Side-chain replacements in a nanobody against a YolD-like protein

The target was a YolD-like family protein from Bacillus sp. FSL K6-3431: MLAVPKPKKARKESKATPKLTEEDYIEIGERISEAYEFESTITITTFRNRKHEKFTGIITGMNAGTKMIDLDTGEIDHIKISVNIIVCAIRKIPVRESGD

The starting binder was this nanobody, numbered sequentially along its chain: QVQLQESGGGLVQTGGSLRLSCKASGRTSGINLYAWSRQAPGKQREFVASIFWESGGTYYSGSVKGRFTVSRDNAKETVYLQMNDLKPEDSAVYYCAASEFFIPFLQAEFWDYWGRGTQVTVSS

Backbone model:
Amino acid sequence: MLAVPKPKKARKESKATPKLTEEDYIEIGERISEAYEFESTITITTFRNRKHEKFTGIITGMNAGTKMIDLDTGEIDHIKISVNIIVCAIRKIPVRESGD
Amino acid sequence: QVQLQESGGGLVQTGGSLRLSCKASGRTSGINLYAWSRQAPGKQREFVASIFWESGGTYYSGSVKGRFTVSRDNAKETVYLQMNDLKPEDSAVYYCAASEFFIPFLQAEFWDYWGRGTQVTVSS
């Protein structure tokens, strides 16, 4: 199967800091907590240095002392995400896909 | 830093009501998120409810939603948990907690301050 190349666009990375509501914080906490408990896939969006980043994987650890979440994205080293910079969390909803 | 002291626990019959209090002493300018959790013997500590101090906004676990109400009194620096329609499954040590962050995680590890707990026993 030939992979279709994704166009690499230079997108404007300068954005204002997102203003989160209490409802946003509740949703983030609920989704992360559930994804951790059930070992389900989650996409976490962070905002730092005027840049959004997205990370998709399974939460393998939560460290209260450092306020960090360990995320297994399939790479050898896990991604560590500070809870201070999380602005969105979405549990992956299954979509119809070819078999694996 | 905040110090938390719970009171109001006791013995109550099924279907009864009880109100817990959590006195939050000390500086609170950076502390806006408070919660109640509970732990029954042989079980893990379970999130019950949270409240944002400044707005009064609340969030409840599914097991208590509709029966429990969390509130706060700014002048008394106190968080309350009104528990109605109590069931034997609600028997536990109830803990007050606070966090320096804005996200109400269900995991106890992300709550920075804890009270010593107050026992609630619901008899049949």
């Amino acid at each position: 199967m030939l992979a279709v190349p994704k166009p690499k666009k230079a997108r404007k990375e300068s954005k204002a800091t997102p203003k989160l509501t209490e409802e946003d914080y509740i949703e983030i906490g609920e989704r992360i907590s559930e994804a951790y408990e059930f070992e389900s896939t989650i996409t976490i969006t962070t905002f730092r240095n005027r840049k959004h980043e997205k990370f998709t994987g399974i939460i393998t650890g939560m460290n209260a002392g450092t306020k960090m979440i360990d995320l297994d994205t399939g790479e050898i080293d896990h991604i560590k995400i500070s809870v201070n910079i999380i602005v969105c969390a979405i549990r992956k909803i299954p979509v119809r896909e070819s078999g694996d | 830093q905040v110090q938390l002291q719970e009171s109001g626990g006791g013995l109550v019959q099924t279907g009864g009501s009880l109100r817990l209090s959590c006195k939050a002493s000390g500086r609170t300018s950076g502390i806006n998120l408070y919660a109640w959790s509970r732990q029954a013997p042989g079980k893990q500590r379970e999130f019950v409810a949270s409240i944002f101090w400044e707005s009064g906004g609340t969030y409840y676990s599914g097991s208590v939603k509709g029966r429990f109400t969390v509130s706060r009194d700014n002048a008394k620096e106190t968080v309350y948990l009104q528990m109605n329609d109590l069931k034997p499954e609600d028997s536990a040590v109830y803990y007050c907690a606070a966090s320096e962050f804005f996200i109400p995680f269900l995991q106890a590890e992300f709550w920075d301050y804890w009270g010593r707990g107050t026992q609630v026993t619901v008899s049949s």

All structures and binding effects were computed rather than measured, and they could be mistaken.

The first trial changed F to S at position 101, in the binder's CDR3 loop. With serine in place, the binder was predicted to outbind the starting design. F101 had rested against target K67 and V83, whereas S101 kept no lasting contact, and elsewhere binder F52 gained packing against target Y25. Removing the bulky ring may have let the binder settle more favorably. S101 was carried forward into the baseline, the best design so far.

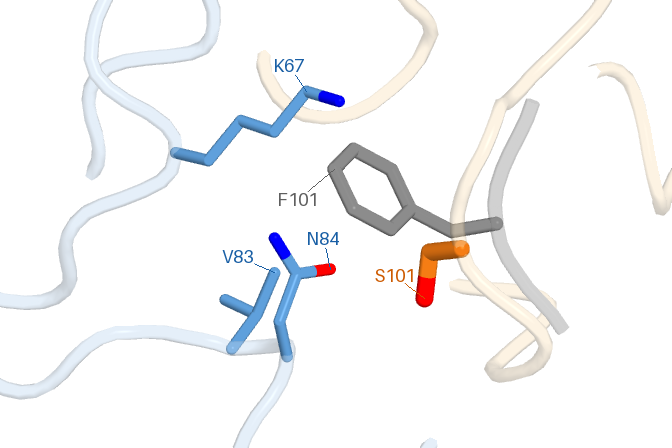
F to S at position 101, with the old side chain in gray, the new one in orange, and target K67, V83 and N84 in blue. Dashes in these pictures mark polar contacts in a single prediction; only those that persist from model to model count as bonds in the text.

The second trial introduced F to Y at position 102 of CDR3, and the modelled complex was about as tight as before. Both rings lay against target Y25, and the added hydroxyl found no new partner. The baseline kept F102.

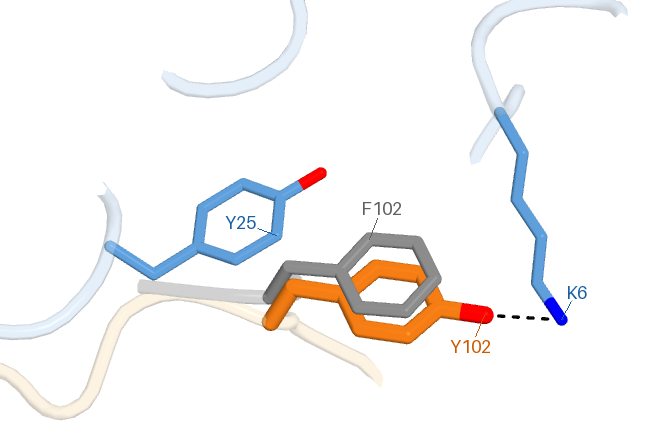
F to Y at position 102, shown with target K6 and Y25.

The third trial changed I to L at position 103 of CDR3, and the design was expected to come out behind the baseline. I103 had packed against Y25 and I28 on a target helix. Leucine kept both and also reached target V83, so the contacts alone did not explain the loss. Isoleucine branches nearer the backbone, and that shape may have fitted better. I103 stayed.

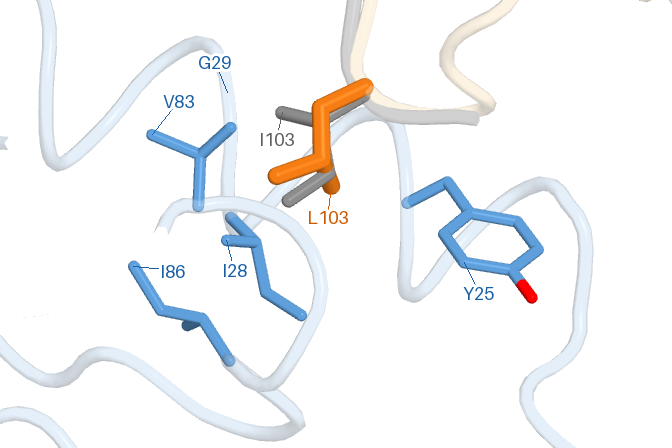
I to L at position 103, shown with target Y25, I28, G29, V83 and I86.

The fourth trial changed F to K at position 52, in the binder's CDR2 loop. The predicted affinity trailed far behind that of the baseline. F52 had covered target E22, Y25 and I26, but the lysine variant could not be placed reliably on the target, leaving its contacts unknown. A flexible, charged chain was probably a poor substitute for a flat, nonpolar ring, even with an acidic target residue nearby. The replacement was discarded.

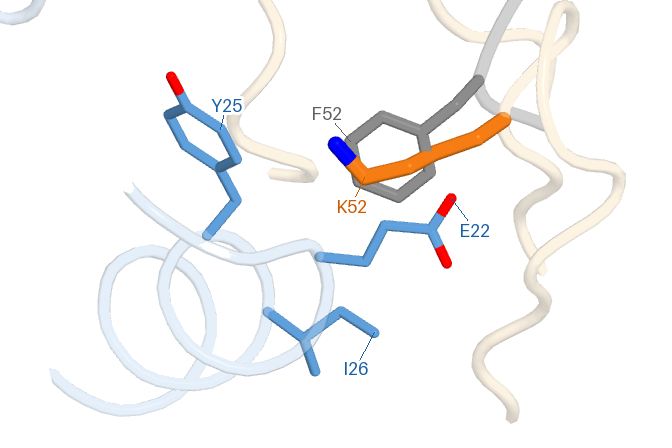
F to K at position 52, shown with target E22, Y25 and I26.

The fifth trial changed T to H at position 58 of CDR2, which left the computed interaction essentially undisturbed. Threonine and histidine each only grazed target I26, suggesting that the position was too peripheral for the difference to matter. T58 was retained.

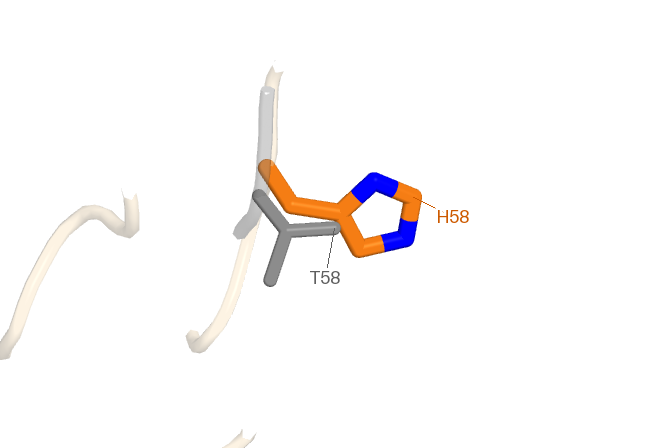
T to H at position 58, with no target residue near enough to be drawn.

The sixth trial changed F to S at position 105 of CDR3. With this replacement in place, the binder was predicted to underperform the baseline by a wide margin. F105 had sat against the hydrophobic target residues I32 and V83, while serine merely brushed target S33. Binder Q107 also lost a hydrogen bond to target S33. The ring thus seemed both to cover a nonpolar patch and to steady the neighboring part of the loop. The baseline kept F105.

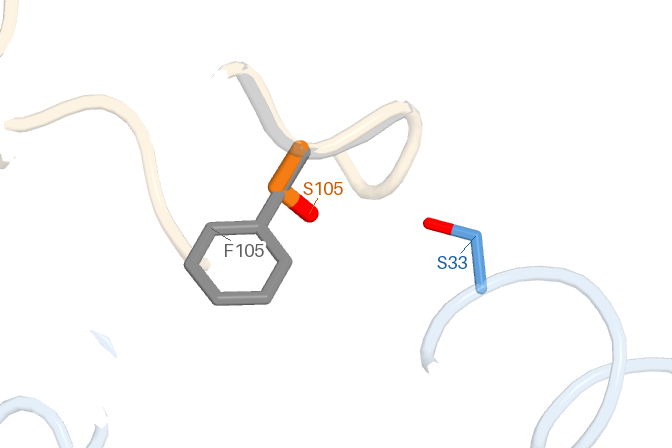
F to S at position 105, shown with target S33 and the old binder laid onto the new pose.

The seventh trial introduced Y to N at position 59 of CDR2, and the modelled complex was hardly different in strength. Y59 had packed against target I26 and E30 and hydrogen-bonded to the latter, whereas asparagine kept only the contact with I26. The lost bond may have been worth little because water could satisfy the glutamate about as well. Y59 stayed.

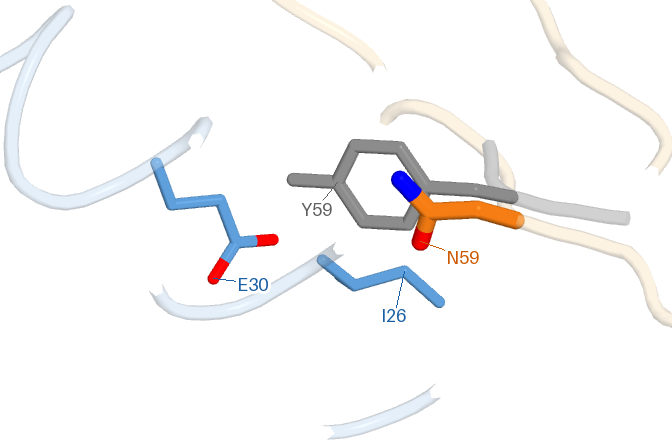
Y to N at position 59, shown with target I26 and E30.

The eighth trial changed F to W at position 102, and the design was expected to come out roughly level with the baseline. Tryptophan leaned on target Y25 as phenylalanine had, so the larger ring was accommodated without reaching anything new. It was not adopted.

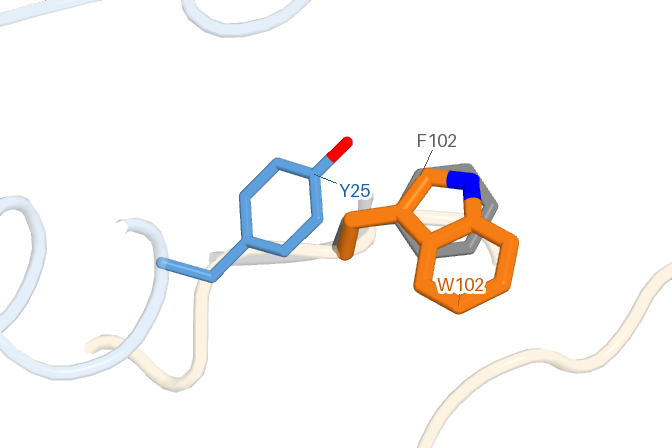
F to W at position 102, shown with target Y25.

The ninth trial changed P to D at position 104 of CDR3. The computed affinity fell short of the baseline's. Proline had packed against target Y25 and I26. Aspartate still met I26, but exchanged the packing against Y25 for a hydrogen bond between their backbones. That bond apparently did not repay the loss of proline's rigidity and nonpolar surface, or the cost of placing a charge beside hydrophobic residues. P104 was retained.

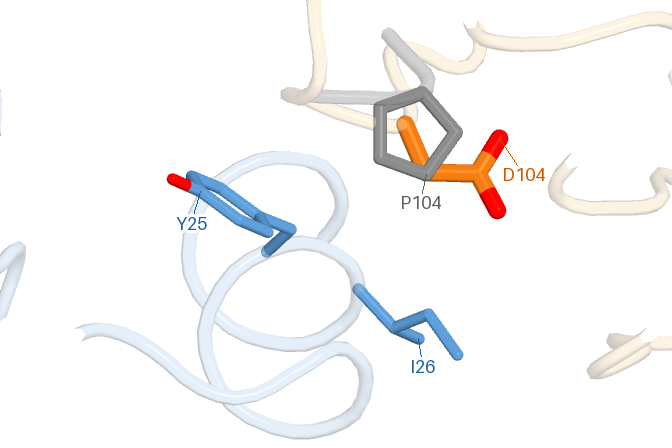
P to D at position 104, shown with target Y25 and I26.

The tenth trial changed F to L at position 52, which severely undermined the predicted interaction. Leucine kept the contact with target E22 but lost those with Y25 and I26. Together with the lysine result, this suggested that the site depended on the breadth of the ring, and that hydrophobic character alone was insufficient. F52 stayed.

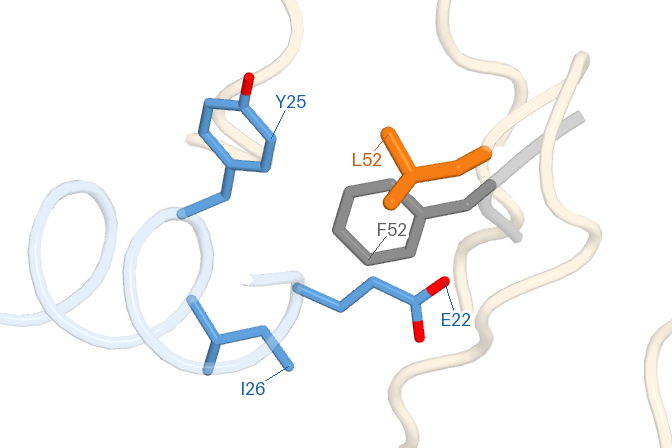
F to L at position 52, shown with target E22, Y25 and I26.

The eleventh trial changed D to S at position 112 of CDR3. With serine in place, the binder was predicted to roughly match the baseline. The salt bridge from D112 to target K67 gave way to a glancing contact with target A64. That bridge seemed to bring little net benefit, as can happen when paired charges must shed bound water. The baseline kept D112.

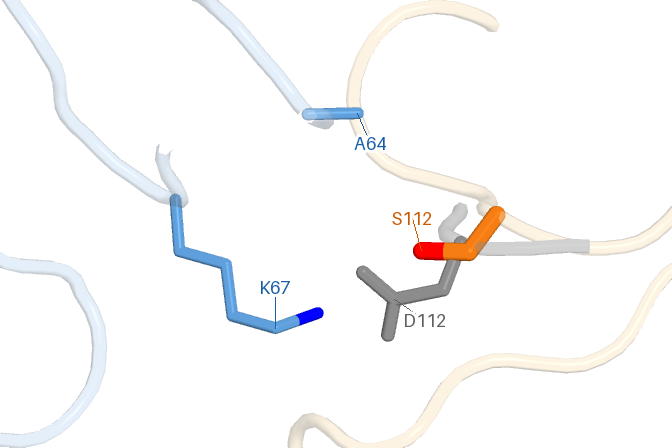
D to S at position 112, shown with target A64 and K67.

The twelfth trial introduced Q to N at position 107 of CDR3, and the modelled complex was tighter. Glutamine had hydrogen-bonded to both the backbone and the side chain of target S33, and had packed against target S33, Y36 and M62. Asparagine gave up the backbone bond and the Y36 contact but kept the rest. These losses did not account for the gain, although a shorter amide may have sacrificed less flexibility on binding. N107 joined S101 in the baseline.

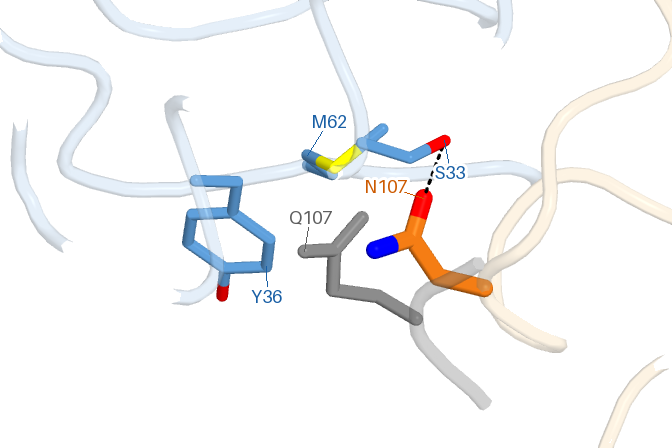
Q to N at position 107, shown with target S33, Y36 and M62.

The thirteenth trial changed D to E at position 112, and the design was expected to come out ahead of the baseline. Glutamate preserved the salt bridge to target K67 and added packing against target A64, while binder E100 also came to rest against K67. Since removing the charge had made little difference, the benefit plausibly came from the longer chain's reach and the added packing. E112 was carried forward.

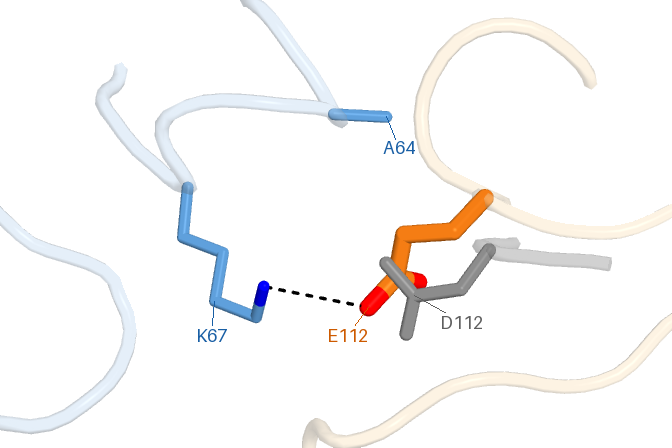
D to E at position 112, shown with target A64 and K67.

The fourteenth trial repeated Y to N at position 59, now alongside N107 and E112. The predicted affinity about equaled that of the baseline. Asparagine again held on to target I26 and lost the packing and hydrogen bond with target E30, which therefore looked dispensable in both backgrounds. Y59 remained.

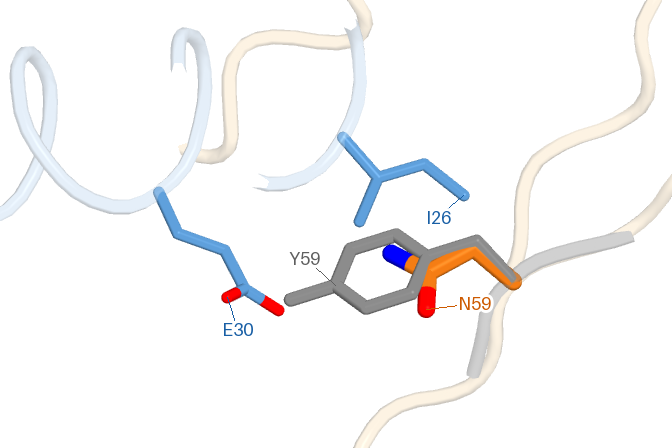
Y to N at position 59, drawn beside target I26 and E30.

The fifteenth trial changed F to H at position 110 of CDR3, which weakened the computed interaction. Both rings lay against target M62, so no change of partner explained the result. The smaller, more polar histidine was probably a poorer match for methionine's nonpolar side chain. F110 was kept.

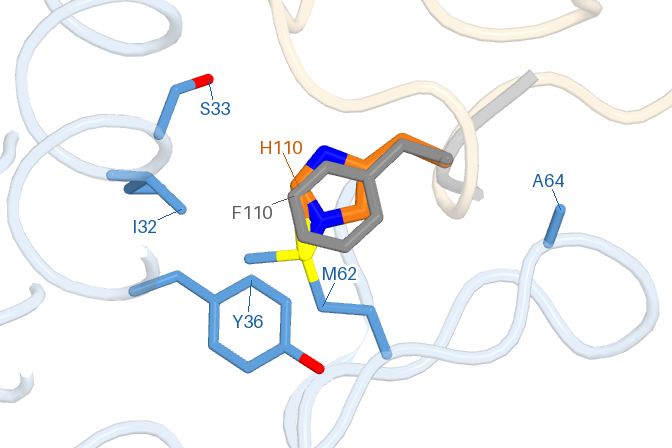
F to H at position 110, shown with target I32, S33, Y36, M62 and A64.

The sixteenth trial changed F to L at position 102. With leucine in place, the binder was predicted to bind about as well as the baseline. Leucine took over the ring's contact with target Y25, suggesting that this position did not require an aromatic residue. F102 stayed.

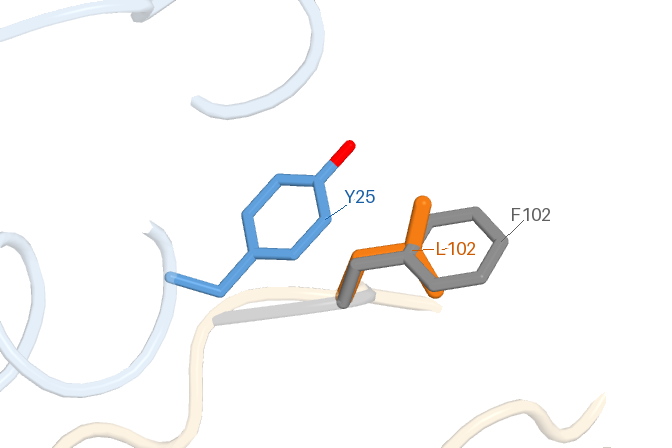
F to L at position 102, shown with target Y25.

The seventeenth trial reintroduced F to Y at position 102, and the modelled complex was neither clearly tighter nor clearly weaker. Tyrosine preserved the packing against target Y25, while binder F105 lost its contact with target M62 at no evident cost. The baseline was unchanged.

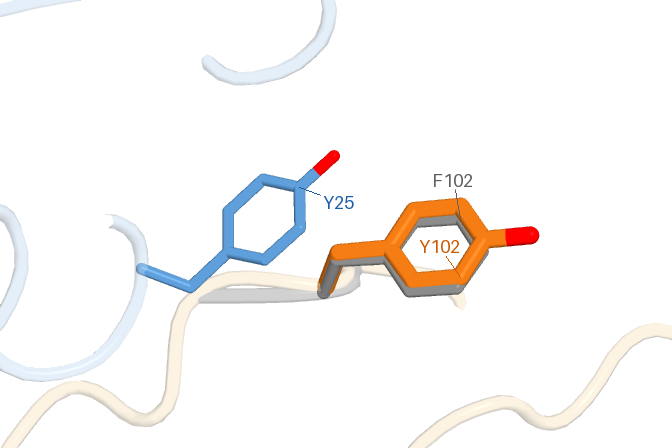
F to Y at position 102, shown with target Y25.

The best design overall combined F to S at position 101, Q to N at position 107 and D to E at position 112. It was predicted to bind far better than the starting nanobody, and its interface was modelled with confidence.

Its sequence was: QVQLQESGGGLVQTGGSLRLSCKASGRTSGINLYAWSRQAPGKQREFVASIFWESGGTYYSGSVKGRFTVSRDNAKETVYLQMNDLKPEDSAVYYCAASESFIPFLNAEFWEYWGRGTQVTVSS

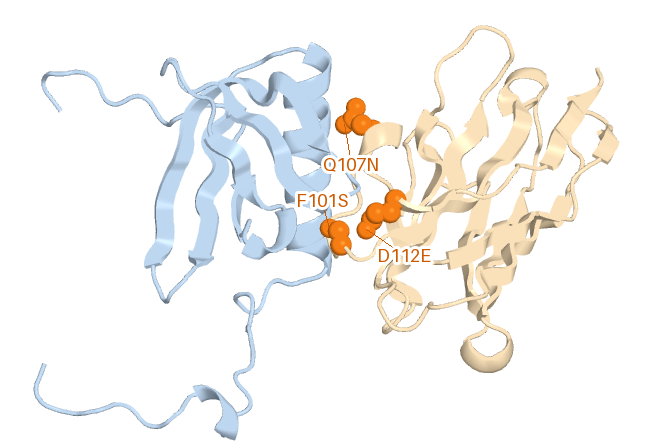
The whole final complex, with the target in pale blue, the binder in pale orange and the replaced side chains S101, N107 and E112 as orange spheres.

Taken together, the predictions favored a binder that covered the target's nonpolar surfaces with well-fitted side chains. The strongest preferences were for the aromatic rings of binder F52, against target E22, Y25 and I26, and binder F105, against target I32, M62 and V83. Around them, the favored binder residues were the branched I103 and rigid P104 beside target Y25, and the nonpolar F110 on target M62. Among the binder's polar residues, the predictions preferred a small serine at 101, a short amide at 107 bonded to target S33, and the longer acid at 112 reaching target A64 and K67.

Binder positions 58 and 59 tolerated the replacements tried, and 102 accepted leucine or any of the aromatic rings tested. The changes to avoid, according to the predictions, were removing the ring at 52 or 105, shifting the branch at 103, and putting a charged or polar side chain at 104 or 110.